Biochemist: The site on this chitin-binding protein from Amycolatopsis arida mixes aromatic and aliphatic side chains with acidic and basic ones, on strands edged by loops. How does a nanobody cover the greasy parts without stranding polar groups? Here are the sequences, numbered sequentially along each chain rather than by an antibody scheme.

Target: MKTRMAGLWQAAQRDNRFTMNVYDQALHGADYYLVYITRQGFDPTRQSLRWSDFELVEEVGRTAPANNTRIDVDAGTRTGRHIVYTIWQASHMDQSYYLCSDVTFSGRR

Starting nanobody: DVQLQASGGGSVQAGGSLRLSCVASQNISEFRVVGWYRQVPGSQRERVALILKGKPTYAGSVEGRFTISRDNAKNSIYLQMNNLKPEDSAVYYCRAVRIIDYWGQGTQVTVSS

Structural biologist: Every structure and effect I describe is a computed prediction, and no binding has been measured.

Biochemist: What does D101N, in the nanobody's CDR3, do?

Structural biologist: Predicted binding is essentially unchanged. The aspartate forms a salt bridge with target K2, while the neutral asparagine hydrogen-bonds to target Y98 instead. One polar contact seems to substitute for the other, and we keep the starting design.

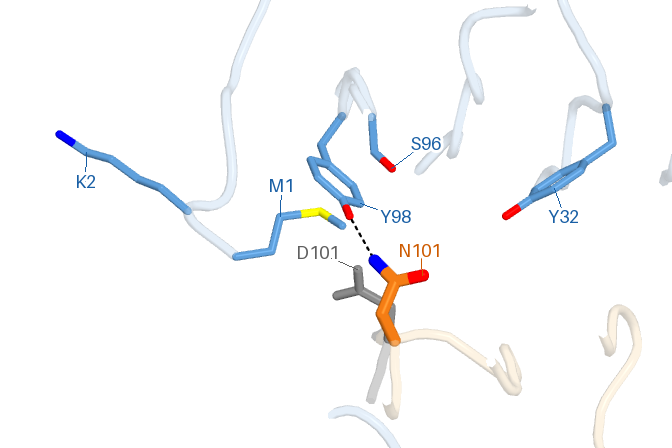
D101N near target K2 and Y98, with the old side chain gray, the new one orange and target residues blue. These views use one predicted model apiece and draw its polar contacts as dashes; some don't hold up in repeat predictions, and the text doesn't count them.

Biochemist: And V33L, in CDR1?

Structural biologist: Computed binding goes down sharply. Valine rests against target Y32, but with leucine the nanobody has no reliable placement on the target. The longer side chain may not fit there.

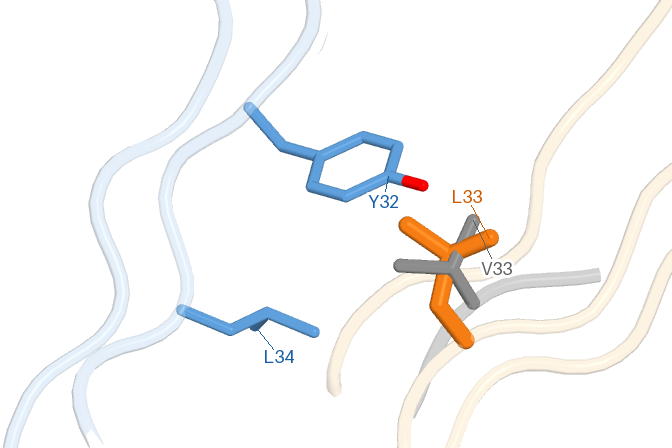
V33L with target Y32 and L34.

Biochemist: What about removing a CDR3 side chain with I100G?

Structural biologist: The predicted effect is neutral. Isoleucine only grazes target M1, and glycine makes no lasting contact, so there is apparently little to lose. Isoleucine stays.

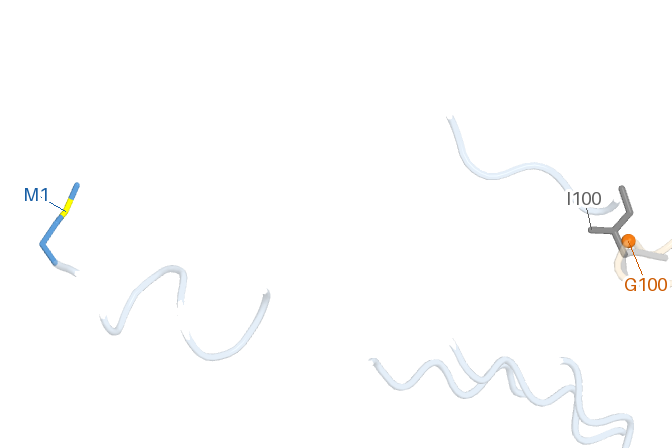
I100G with target M1.

Biochemist: How does its neighbor respond to I99M?

Structural biologist: Predicted binding is stronger. Isoleucine sits among target Y36, W51, F54 and Y85. Methionine keeps that whole aromatic cluster and adds a hydrogen bond from its backbone to Y85. Its flexible, unbranched chain probably settles among the rings more easily, letting the backbone approach. This becomes the best design so far.

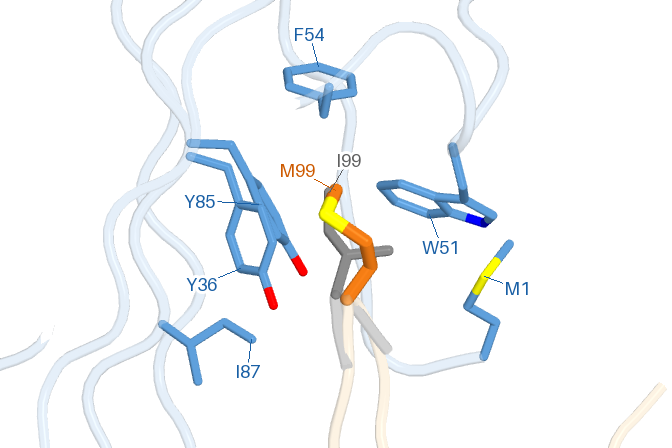
I99M with target Y36, W51, F54 and Y85.

Biochemist: What does V33L do with M99 in place?

Structural biologist: Predicted binding is again far weaker. In place of valine's contact with target Y32, there is no dependable model of the complex at all. The apparent size limit holds in both backgrounds.

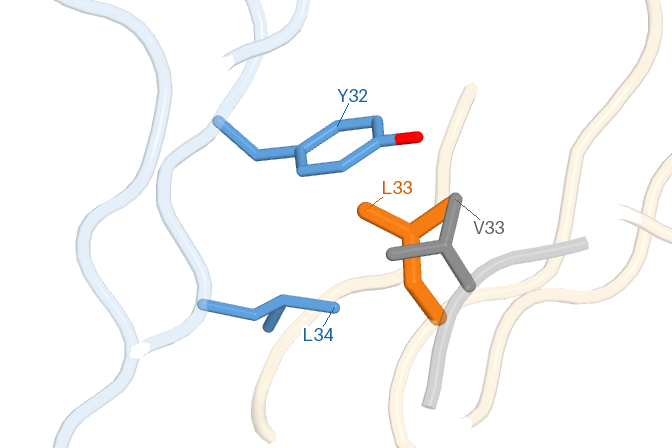
V33L in the M99 background, with target Y32 and L34.

Biochemist: What happens with R32F, in CDR1?

Structural biologist: It is predicted to impair binding. Arginine lies along target L34 and L56 and forms a salt bridge with E59. Phenylalanine keeps both leucines and reaches target Y36, but gives up E59. Elsewhere, nanobody R47 loses a backbone hydrogen bond to target H92. The ring's added contact does not seem to cover the losses.

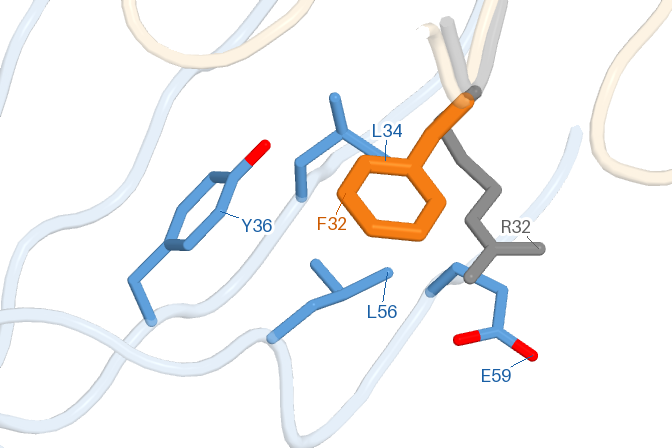
R32F with target L34, Y36, L56 and E59.

Biochemist: And R95L, at the base of CDR3?

Structural biologist: The predicted effect is negative. Arginine hydrogen-bonds to target Q89 and S96, whereas leucine can do neither and merely brushes target Y32. Nanobody Y37 and W103 also come away from target D94, though other contacts form nearby. This polar patch probably needs a long hydrogen-bond donor.

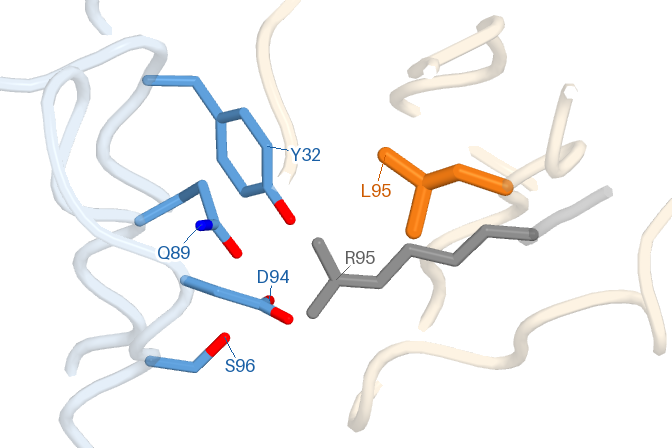
R95L with target Y32, Q89, D94 and S96.

Biochemist: In CDR2, how does L52I fare?

Structural biologist: Computed binding goes down. Leucine skims several target residues, including Y32, E59 and G61. Isoleucine presses more closely on Y32 and G61, while nanobody R47 loses its backbone bond to target H92. That loss may matter, but the local contacts offer no clear explanation.

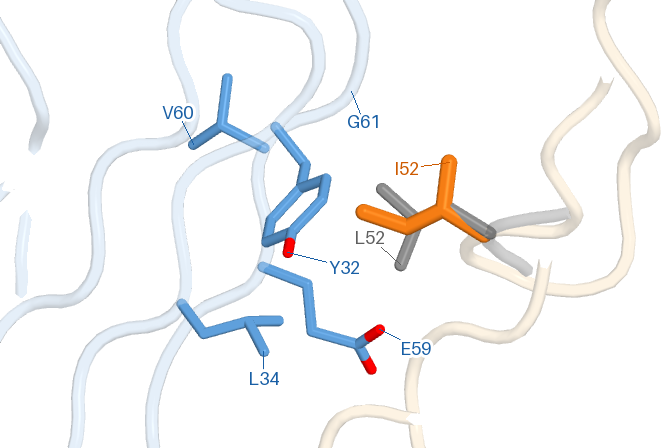
L52I with target Y32, E59 and G61.

Biochemist: What does R98F do in CDR3?

Structural biologist: Predicted binding is reduced. The arginine's backbone hydrogen-bonds to target Y36, while phenylalanine holds no consistent contact with the target. Since the lost bond comes from the main chain, the change may disturb how the loop sits. Having aromatic residues nearby does not guarantee a new ring a partner.

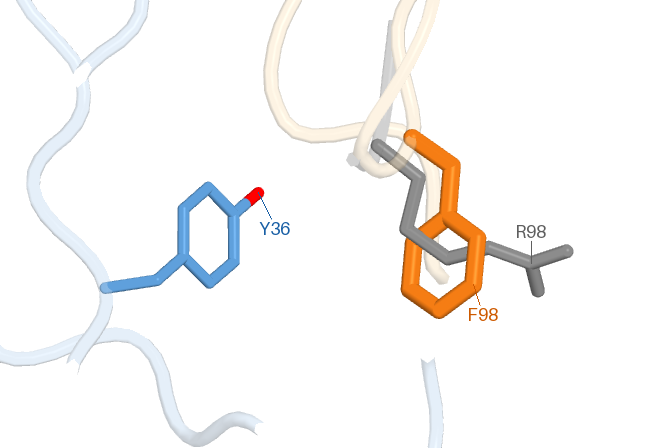
R98F with target Y36.

Biochemist: What about reversing a CDR1 charge with R32D?

Structural biologist: Computed binding goes up. Aspartate gives up arginine's salt bridge with target E59, but stays against L34 and L56 and both touches and hydrogen-bonds to Y36. The backbone of nanobody M99 now bonds to Y36 too. Phenylalanine reaches the same target residues without those bonds, and both variants lose the bond between nanobody R47 and target H92. I infer that satisfying the tyrosine hydroxyl makes the difference. The best design so far now carries M99 and D32.

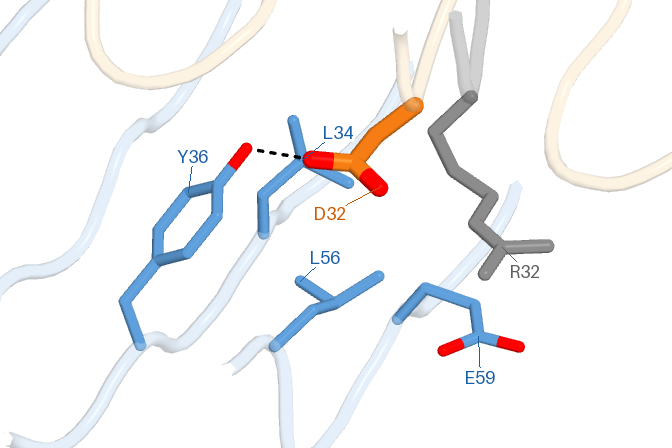
R32D with target L34, Y36, L56 and E59.

Biochemist: On that design, what does L52P do in CDR2?

Structural biologist: Predicted binding is weaker. Leucine now leans on target E59, which proline hardly reaches. Nanobody K53 gains a backbone hydrogen bond to E59 but leaves target L56. Proline's constrained backbone may reshape the loop unfavorably.

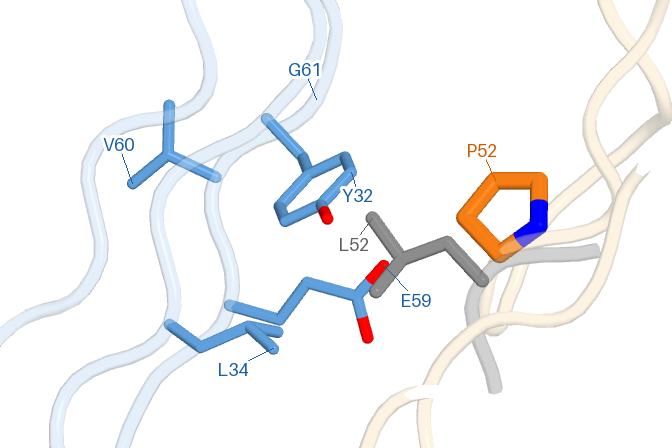
L52P with target E59 and its surroundings.

Biochemist: And F31L, in CDR1?

Structural biologist: Computed binding holds about level. Phenylalanine touches target W51 and leucine does not, so this ring contact appears dispensable. The change is not carried forward.

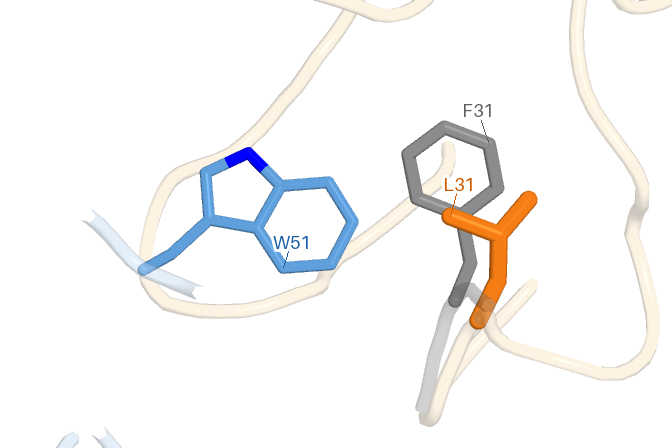
F31L with target W51.

Biochemist: What about Q26M, earlier in that loop?

Structural biologist: Predicted binding is about the same. Glutamine only just reaches target W51, and methionine lies properly against it. More hydrophobic contact from this side seems to add little, so glutamine stays.

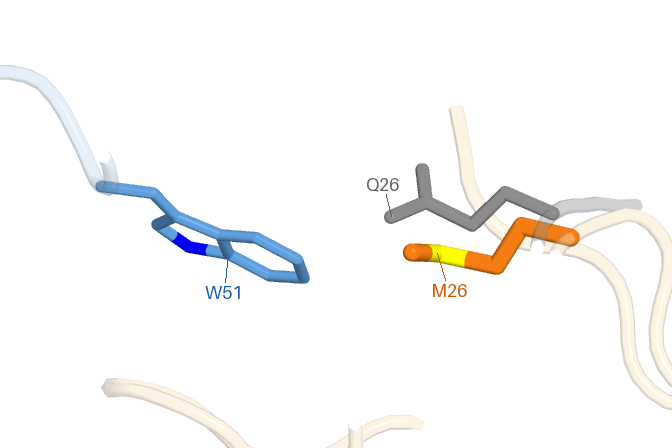
Q26M with target W51.

Biochemist: How does Y102K, at the end of CDR3, compare?

Structural biologist: The predicted effect is negligible. Tyrosine rests on target W51, while lysine finds no regular partner. Several nanobody residues surround that tryptophan, which may make this one expendable. We keep tyrosine.

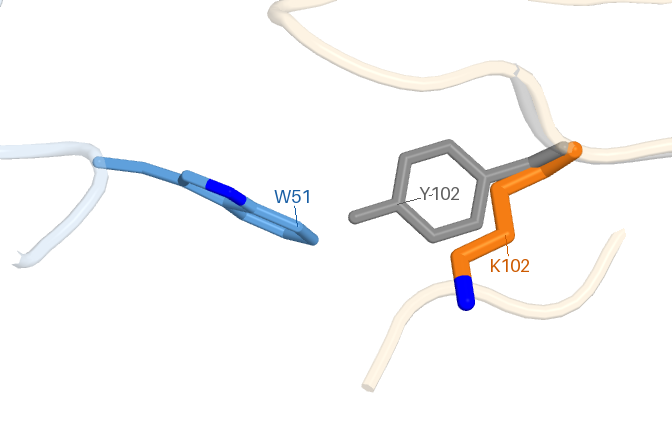
Y102K with target W51.

Biochemist: What does L52I do now that D32 is present?

Structural biologist: It is still predicted to impair binding. Isoleucine keeps leucine's contact with target E59 and adds Y32, so the contacts do not account for the decline.

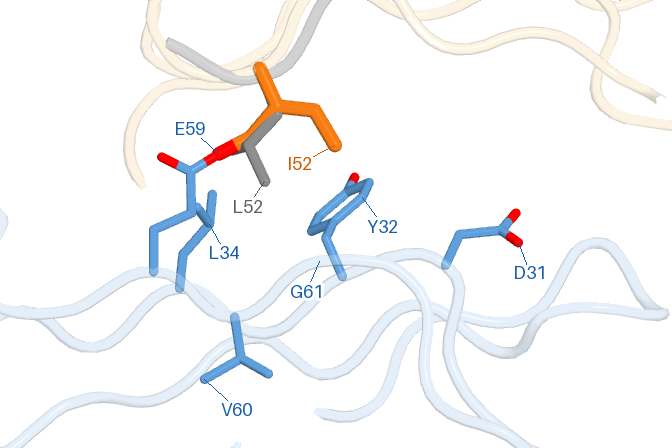
L52I in the D32 background, with target Y32 and E59.

Biochemist: And T57D, further along CDR2?

Structural biologist: Predicted binding is improved. Threonine has no persistent contact, whereas aspartate lies against target R62 and forms a salt bridge with it. That loop arginine is also close to nanobody R47, so a carboxylate may ease the repulsion between them. D57 joins M99 and D32 in the best design so far.

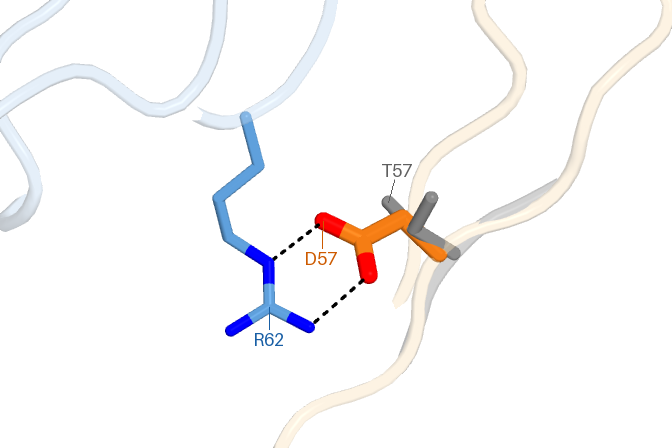
T57D with target R62.

Biochemist: What about a smaller CDR2 side chain, with L52V?

Structural biologist: Predicted binding is more or less unchanged. Valine retains leucine's contact with target E59 and adds Y32, and the backbone of nanobody K53 bonds to E59. The extra contacts bring no net gain, so leucine stays. Valine branches as isoleucine does, so branching alone is unlikely to explain isoleucine's result.

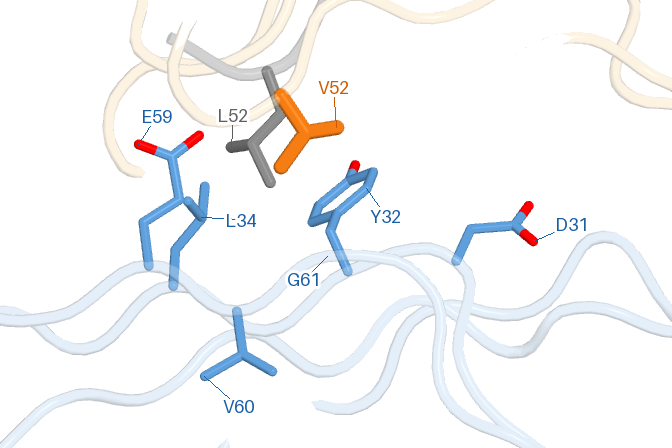
L52V with target Y32 and E59.

Biochemist: What happens with K53E, next door?

Structural biologist: Computed binding goes down steeply. Lysine lies across target L56 and E59. With glutamate the nanobody shifts position, and the new side chain only brushes target M5 and A6. Repulsion from E59 is a likely cause.

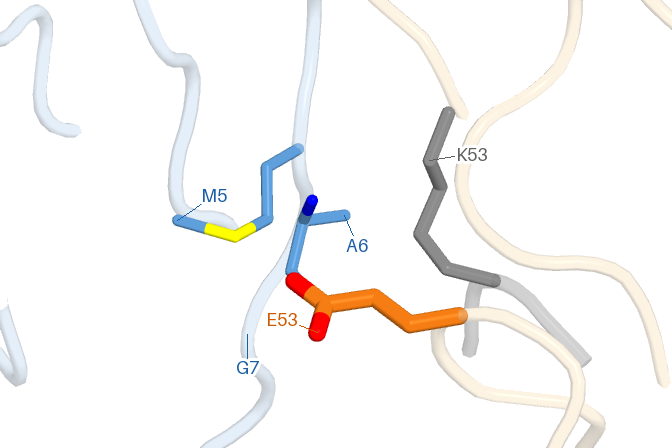
K53E with target M5, A6 and G7, the old binder overlaid on the new pose.

Biochemist: And an aromatic ring in CDR2, with L52F?

Structural biologist: The predicted effect is negative. Phenylalanine extends leucine's contact with target E59 to Y32, V60 and G61. Broader coverage again fails to help, and the contacts do not reveal why.

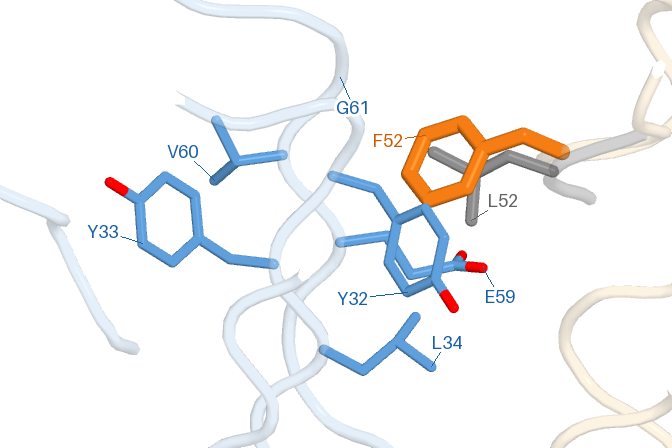
L52F with target Y32, E59, V60 and G61.

Biochemist: Which design comes out best overall?

Structural biologist: The one combining I99M, R32D and T57D. Its predicted binding is far stronger than the starting nanobody's, and its interface is modelled with confidence.

Final nanobody: DVQLQASGGGSVQAGGSLRLSCVASQNISEFDVVGWYRQVPGSQRERVALILKGKPDYAGSVEGRFTISRDNAKNSIYLQMNNLKPEDSAVYYCRAVRMIDYWGQGTQVTVSS

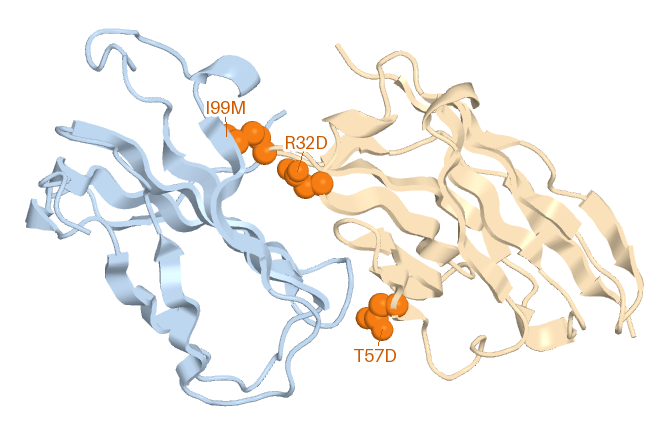
The final complex, target pale blue and nanobody pale orange, with side chains that differ from the start as orange spheres.

Biochemist: So what does this target want from a binder?

Structural biologist: The predictions favor a hydrophobic core with well-matched polar partners around it. At nanobody position 99, that means a flexible methionine among target Y36, W51, F54 and Y85. Position 32 suits a short hydrogen-bond acceptor for target Y36, and position 57 an acid facing target R62. They also favor keeping the nanobody's compact V33 against target Y32, K53 beside target E59, R95 bonded to target Q89 and S96, and R98 near target W51. Leucine or valine serves at position 52, while 26, 31, 100, 101 and 102 each tolerate the change tried.

The predictions argue most strongly against leucine at nanobody position 33 and an acid at 53. They also disfavor phenylalanine at 32, 52 or 98, isoleucine or proline at 52, and leucine at 95. Extra hydrophobic contact alone is no reliable route to stronger predicted binding here, since each favored change also brings a hydrogen bond or salt bridge.